The target is the TF-B3 domain-containing protein from Morella rubra.

Target sequence: MAEAVNMNLAWGATEKVAGLADNRIYSLGLGHQCPRCLDTPNVKSGPEYLLLEKKLCDNDITESHGIYIRKEDEPKVPKANFPFFDESMQLKAMQFHRGDKYYLRGKGWKKFAREKMLDIGDTVKIFALRCQSCEEIRGCMIKAYKKVNALTFDVHG

Starting minibinder: NSDDVYEGELWDAELVSLDGKHTKLAKALVTKVSDKEVELMPFFVDKNGRVIQQLKNLRIPKKSLVEENKILVTYKGIIFIMTFEKEDDN

This is the structural model for those sequences.
Amino acid sequence: MAEAVNMNLAWGATEKVAGLADNRIYSLGLGHQCPRCLDTPNVKSGPEYLLLEKKLCDNDITESHGIYIRKEDEPKVPKANFPFFDESMQLKAMQFHRGDKYYLRGKGWKKFAREKMLDIGDTVKIFALRCQSCEEIRGCMIKAYKKVNALTFDVHG
Amino acid sequence: NSDDVYEGELWDAELVSLDGKHTKLAKALVTKVSDKEVELMPFFVDKNGRVIQQLKNLRIPKKSLVEENKILVTYKGIIFIMTFEKEDDN
Repeated sequence: MAEAVNMNLAWGATEKVAGLADNRIYSLGLGHQCPRCLDTPNVKSGPEYLLLEKKLCDNDITESHGIYIRKEDEPKVPKANFPFFDESMQLKAMQFHRGDKYYLRGKGWKKFAREKMLDIGDTVKIFALRCQSCEEIRGCMIKAYKKVNALTFDVHG
Repeated sequence: NSDDVYEGELWDAELVSLDGKHTKLAKALVTKVSDKEVELMPFFVDKNGRVIQQLKNLRIPKKSLVEENKILVTYKGIIFIMTFEKEDDN
């Protein structure tokens, strides 16, 4: 009953959206391959899942395009595109770019750096997020680490 | 420009079924941009923005994202209008 009503309304609504760049109807499918993850993403991470680590330099802070990936770290970058999350599991607008030079780019980098008050000498680490059931990588987690100076408390108050 | 789209961008999305009875919140990560198409990694999210479900990557015309801001999709036998809004830079 509901599907028959939906089919009739679908035709009428399709006419109302006439003029779209594409009249196709796209099929949304599940993106993971583990049946145990169908309902809720169960991911894990930890120190052993570190993909790469970068001590921030001036260009990483002042440039608009993001963090340059050192040549020796390029093999550590996943070949597929994965979503990035912060420690609170909020999705971040950033992704690895793999060209002549690799970098982590996106408008989310500038927002993340501002939110964490990142500066030259601070470190970012990128960890794999893996499915607890099948161990496949499902995403990346970015974490920020303020540089560890003996007098950090005295400087900030 | 308003017509620009870049890899790594995150877009908000809302799915509303044609009969209005079903609504889903989503986000879409732009994973690839070409001359005429974009590739999106869509996610269903809850009302707090927490990711519920990652969906299979989807290739759509660039104009559908940046100009029309909507596409038609099917999910589990239901047709939705999926409407996009560029996530704020703030």

All structures and binding outcomes here were computed, not measured, and experiments might show otherwise.

## Round 1

The binder received Glu14Lys, Gln53Arg, Thr74Lys and Tyr75Phe. Glu14 had no steady contact, while Gln53 lay against target Leu30 and Tyr75 against target Leu28. Thr74 touched target Ile25 and made backbone hydrogen bonds with Tyr26 and Leu28.

The result was predicted to bind more tightly and became the working design. Arg53 added a salt bridge to target Asp39 and a hydrogen bond to the Leu38 backbone, and Phe75 extended to target Leu30. Lys74 kept the backbone bonds but left Ile25, and Lys14 stayed clear. No substitution could be credited alone.

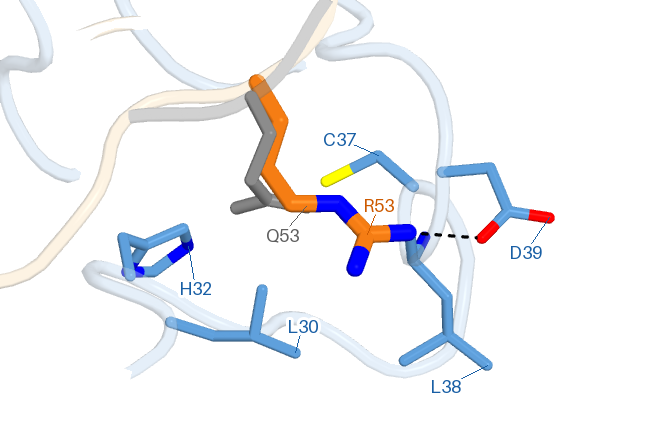
Gln53Arg near target Leu30, Leu38 and Asp39, with the old side chain gray, the new one orange and target residues blue. Only one of the repeated predictions is pictured each time, with dashes for its possible hydrogen bonds; the text counts only contacts that most of the models share.

## Round 2

Leu10Ile altered a first-strand residue resting on target Leu91, Lys92 and Ala93.

It made the binder stickier in the model and was kept. Ile10 touched the same residues, so the contacts did not explain the gain, though β-branched side chains generally suit strands. Binder Arg53 lost its bond to target Leu38.

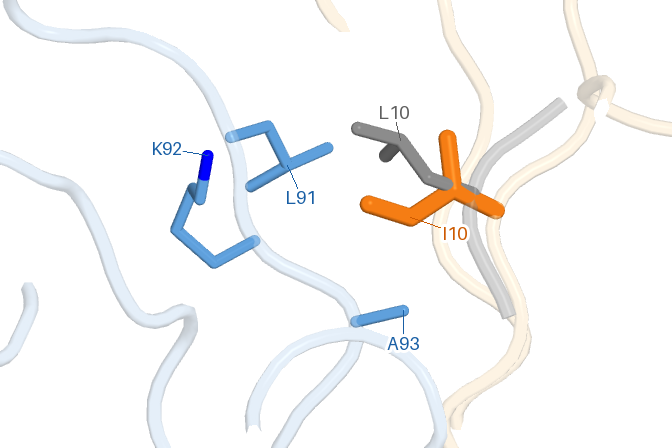
Leu10Ile beside target Leu91, Lys92 and Ala93.

## Round 3

Leu18Met, Gln54Glu and Leu55Tyr came together. Leu18 had grazed target Ala13, Gln54 shared a backbone hydrogen bond with target Gly31, and Leu55 sat on target Leu28 and Leu30.

Predicted affinity fell, and the set was dropped. Met18 settled on target Ala13, Glu54 formed a salt bridge with target Arg138, and Tyr55 added target Gly29. However, binder Phe43, Asn48 and Arg50 lost their respective contacts with target Phe85, Gln90 and Ser88, which may have outweighed those gains.

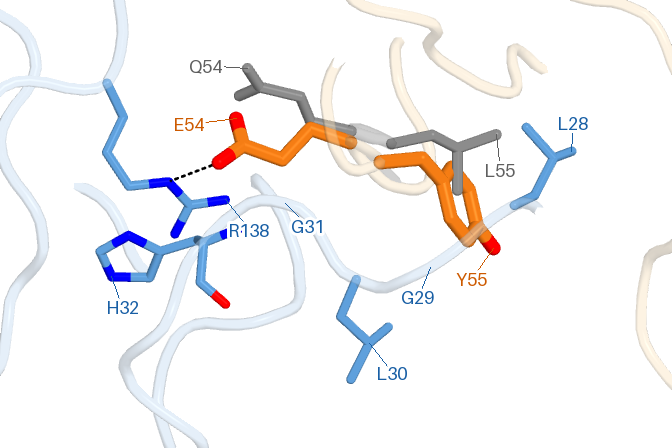
Leu55Tyr and Gln54Glu near target Leu28, Leu30, Gly31 and Arg138.

## Round 4

The substitutions were Arg53Tyr, Gln54Asn, Ile71Phe and Leu72Ser. Arg53 had rested on target Leu30, Gln54 bonded to target Gly31, and Ile71 touched target Tyr26. Leu72, in the sixth strand, covered target Leu20 and Ile25 and paired with the Tyr26 backbone.

This binder was predicted to be far looser than the working design and was discarded. Its pose shifted, Tyr53 left target Leu30, and Ser72 lost target Leu20. Asn54 reached target Arg138 and Phe71 target Ala21, but the missing hydrophobic cover plausibly mattered more.

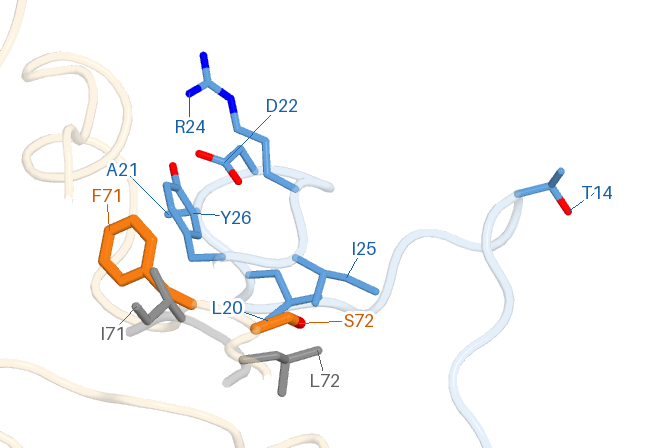
Leu72Ser and Ile71Phe near target Leu20, Ala21, Ile25 and Tyr26.

## Round 5

This round combined Ile10Trp, Gly49Leu and Arg53Lys. Ile10 had lain on target Leu91 through Ala93, Gly49 brushed target Met89 and Gln90, and Arg53 touched target Leu30.

The modelled binder became less sticky and was set aside. Trp10 left target Lys92 and reached Pro83 and the Met94 backbone, Leu49 bonded to the target Leu91 backbone, and Lys53 stayed on Leu30. Binder Met41 lost target Pro83 and Phe43 lost target Phe85, perhaps because the bulky indole crowded that patch.

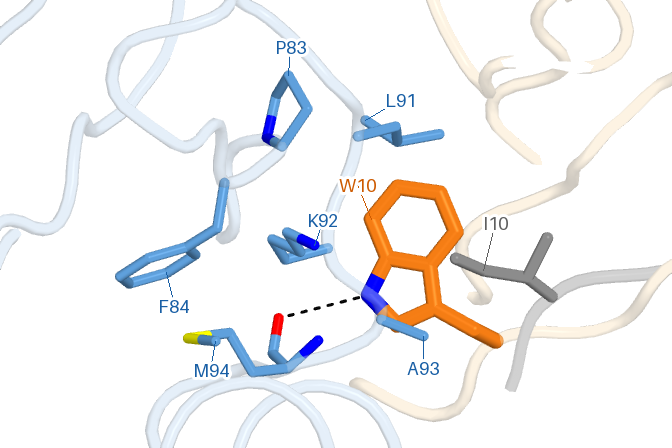
Ile10Trp among target Pro83, Leu91, Ala93 and Met94.

## Round 6

Ile10Leu, Arg53Gln, Ile79Arg and Asn90Asp were applied. Ile10 had covered target Leu91 through Ala93 and Arg53 target Leu30, while Ile79 only skimmed target Ile25 and Asn90 target Arg114.

Computed affinity decreased, so none was kept. Gln53 held target Leu30, Arg79 leaned on target Ile25, and Asp90 merely approached target Lys111 and Arg114. Leu10 missed target Lys92, and binder contacts with target Phe85, Ser88 and Gln90 lapsed. Undoing round 2 was a likely contributor.

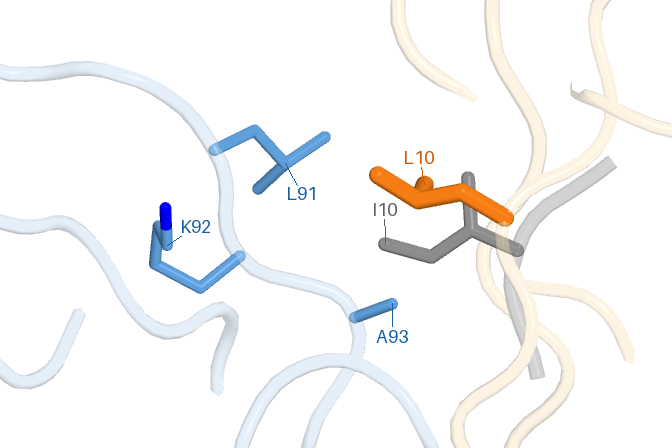
Ile10Leu beside target Leu91, Lys92 and Ala93.

## Round 7

Ser64Lys changed a helix residue with no steady target contact.

The variant was predicted to bind about as tightly as the working design and was not adopted. Lys64 formed a salt bridge with target Asp22 and lay against Tyr26. The cost of desolvating and ordering a lysine may have cancelled the benefit.

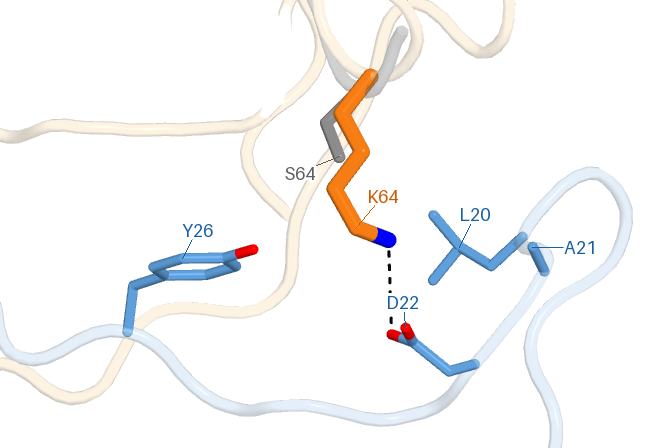
Ser64Lys near target Asp22 and Tyr26.

## Round 8

Ile10Trp and Leu55Tyr were combined with Arg59Lys and Ile60Val. Ile10 had touched target Leu91 through Ala93, and Leu55 target Leu28 and Leu30. Ile60 rested on target Tyr26, which Arg59 only grazed.

The set left the binder far less sticky in the prediction and was rejected. Lys59 and Val60 kept similar contacts, Tyr55 added target Gly29, and Trp10 reached target Pro83 and the Lys92 backbone. Binder Phe43 lost both target Phe85 and Leu91. Crowding by the larger aromatics was plausible, although neither was tested alone.

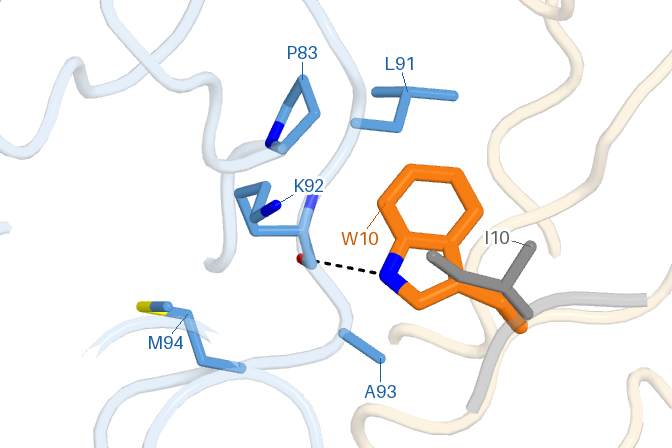
Ile10Trp near target Pro83, Leu91, Lys92 and Ala93.

## Round 9

Ile10Leu and Arg53Gln were joined by Phe75Leu. Ile10 had met target Leu91 through Ala93, Arg53 target Leu30, and Phe75 both target Leu28 and Leu30.

These changes lowered predicted affinity and were dropped. Gln53 added target Leu38, but Leu10 missed target Lys92 and the smaller Leu75 fell short of target Leu30. The contacts with target Phe85, Ser88 and Gln90 lost in round 6 disappeared again. Poorer packing at binder position 10 or 75 could have been responsible.

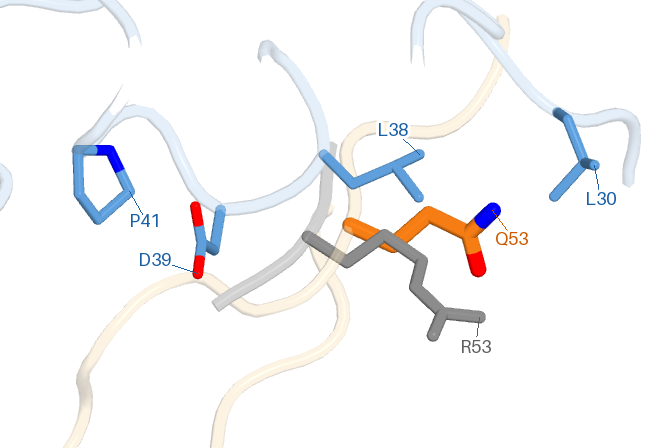
Arg53Gln near target Leu30, Leu38 and Asp39.

## Round 10

Val51Thr, Lys56Thr and Ser64Lys were evaluated together. Val51 had touched target Phe85 and paired with the Met89 backbone, Lys56 lay on target Gly29 and paired with its backbone, and Ser64 had no steady partner.

The resulting binder was predicted to be tighter and became the working design. Both loop threonines kept the backbone pairing and added side-chain hydrogen bonds, Thr51 to the target Met89 backbone and Thr56 to that of Gly29. Lys64 again met target Asp22 and Tyr26. Since it had done little alone, one or both threonines probably supplied the gain.

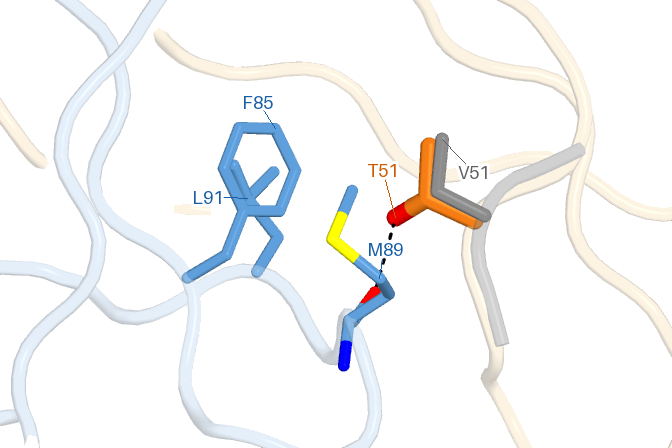
Val51Thr beside target Phe85, Met89 and Leu91.

## Round 11

Asn48Lys replaced a loop residue whose backbone hydrogen-bonded to target Gln90.

The binder was no more or less sticky in the model, and Asn48 stayed. Lys48 made the same bond, which presumably depended little on the side chain.

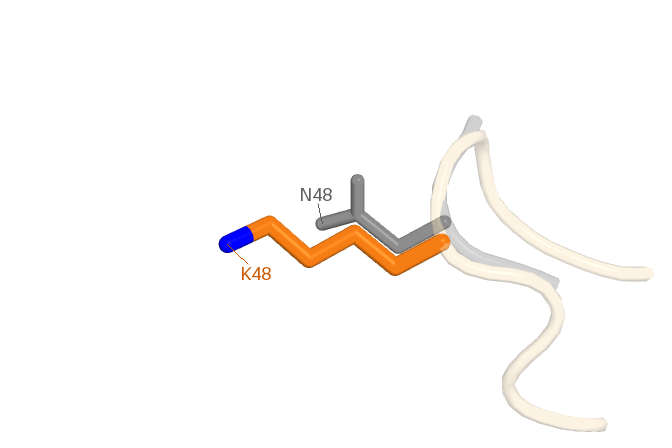
Asn48Lys, with no target residue close enough to be drawn.

## Round 12

Val16Ile enlarged a first-strand residue that lacked a steady target contact.

Predicted affinity was essentially unaltered, and Val16 was retained. Ile16 just reached target Lys16, and binder Ile81 also met that lysine, but these peripheral contacts apparently added little.

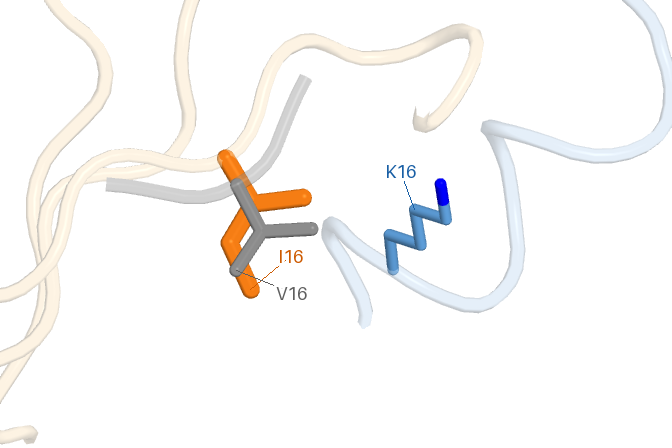
Binder Val16Ile near target Lys16.

## Round 13

Arg50Asp reversed the charge of a loop residue that had lain along target Ser88 and Met89 and hydrogen-bonded to the Ser88 backbone.

The variant was predicted to bind far more loosely and was discarded. Asp50 bonded to target Gln90 instead, while binder Asn48 lost its bond to Gln90 and Thr51 its bonds to target Met89. Arginine's reach and hydrogen-bond donors probably anchored the whole loop, and nearby target Glu87 may also have repelled aspartate.

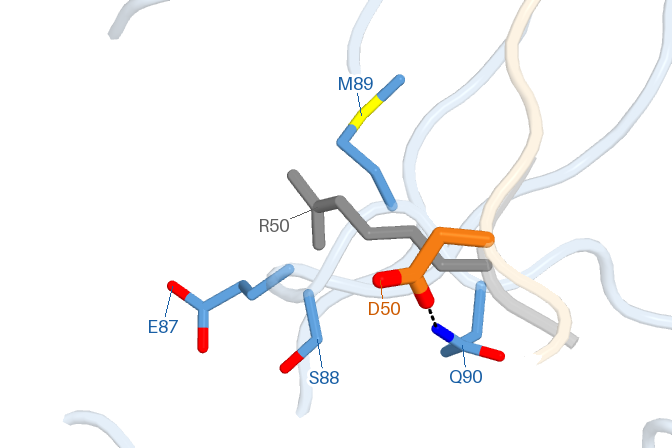
Arg50Asp near target Glu87, Ser88, Met89 and Gln90.

## Round 14

Pro61Ser changed a fifth-strand residue in marginal contact with target Tyr26.

Modelled stickiness stayed about the same, and the proline remained. Ser61 had no steady contact, suggesting that this position contributed little.

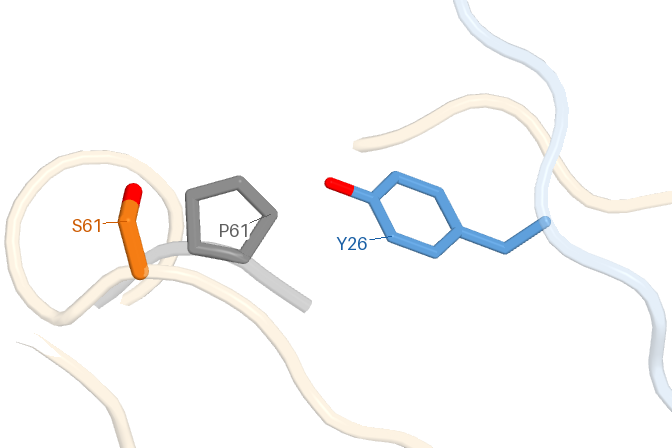
Pro61Ser near target Tyr26.

## Round 15

Arg53Gln was tested alone, with Arg53 touching only target Leu30.

It left predicted affinity about level and was not carried forward. Gln53 lay on Leu30 equally, so the charge seemed dispensable. The salt bridge of round 1 had not persisted, and this substitution was unlikely to explain rounds 6 and 9.

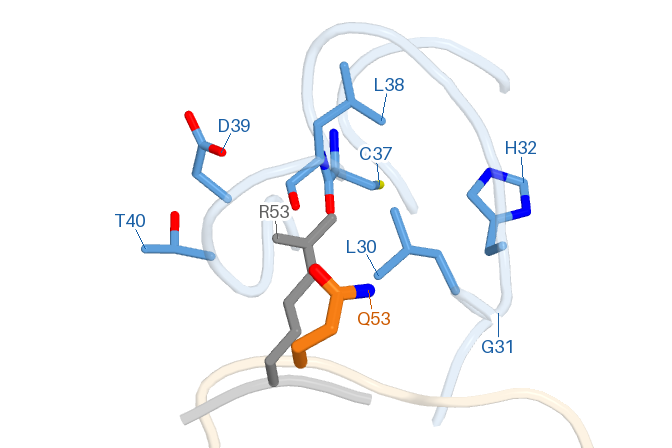
Arg53Gln near target Leu30, Leu38 and Asp39.

## Round 16

Lys64Ser removed the side chain that paired with target Asp22 and leaned on Tyr26.

The binder was predicted to be about as tight as the working design, which kept Lys64. Ser64 made no steady contact, so, as in round 7, the salt bridge appeared to be worth little.

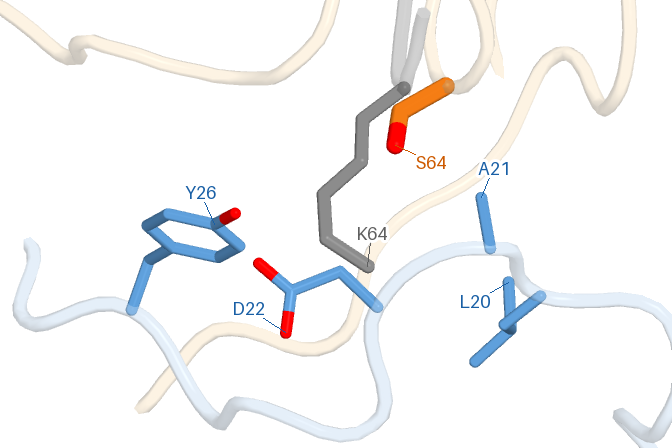
Lys64Ser near target Asp22 and Tyr26.

## Round 17

Leu55Asn replaced the loop leucine that spanned target Leu28 and Leu30.

It made the binder far less sticky in the prediction and was rejected. Asn55 kept only target Leu28, and binder Phe75 lost target Gly29. A polar amide probably could not complete this hydrophobic cluster.

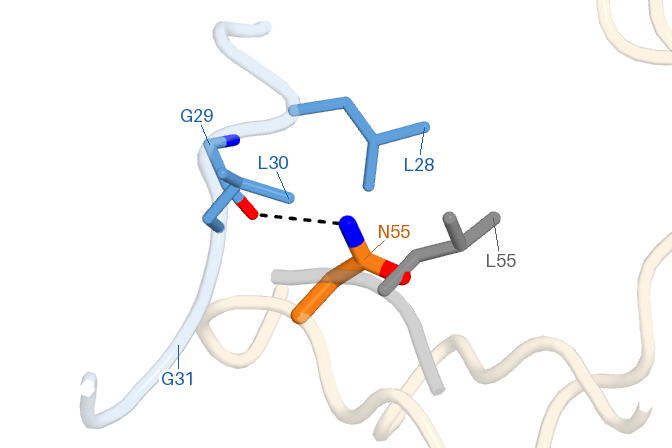
Leu55Asn beside target Leu28, Gly29 and Leu30.

## The final design

The best design was that of round 10, carrying Leu10Ile, Glu14Lys, Val51Thr, Gln53Arg, Lys56Thr, Ser64Lys, Thr74Lys and Tyr75Phe. It was predicted to bind far better than the start, with a confidently modelled interface.

Final sequence: NSDDVYEGEIWDAKLVSLDGKHTKLAKALVTKVSDKEVELMPFFVDKNGRTIRQLTNLRIPKKKLVEENKILVKFKGIIFIMTFEKEDDN

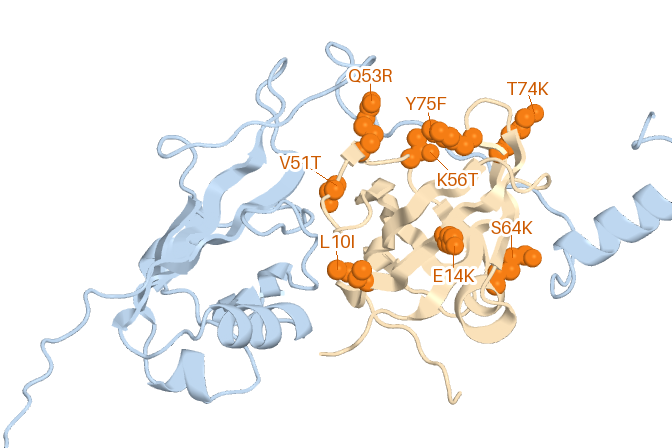
The final complex, with the target pale blue, the binder pale orange and side chains that differ from the start as orange spheres.

## What the predictions favored

Two target segments carried most of the interface. Along target Leu20 to Gly31, binder positions 54, 56, 72 and 74 paired backbone to backbone, and hydrophobic side chains covered the target's leucines, Ile25 and Tyr26. The predictions favored leucine at binder position 55 most clearly. Leu72 and Phe75 were supported only by combined substitutions.

Along target Pro83 to Ala93, the predictions favored binder Ile10 over leucine and the long, donor-rich Arg50 over aspartate. Binder Phe43 lay across target Pro83, Phe85 and Leu91, and weaker predicted binders often lost its Phe85 contact. Threonines at binder positions 51 and 56, whose hydroxyls bonded to the target backbone, were favored as a pair.

The predictions argued most strongly against an acid at binder position 50 and a small polar residue at 55, and less directly against Trp10, Tyr55 and Ser72. Binder positions 16, 48, 61 and 64 tolerated the changes tried, and 53 accepted arginine or glutamine. Extra salt bridges brought no clear predicted gain, so the hydrophobic packing and backbone hydrogen bonds deserved priority.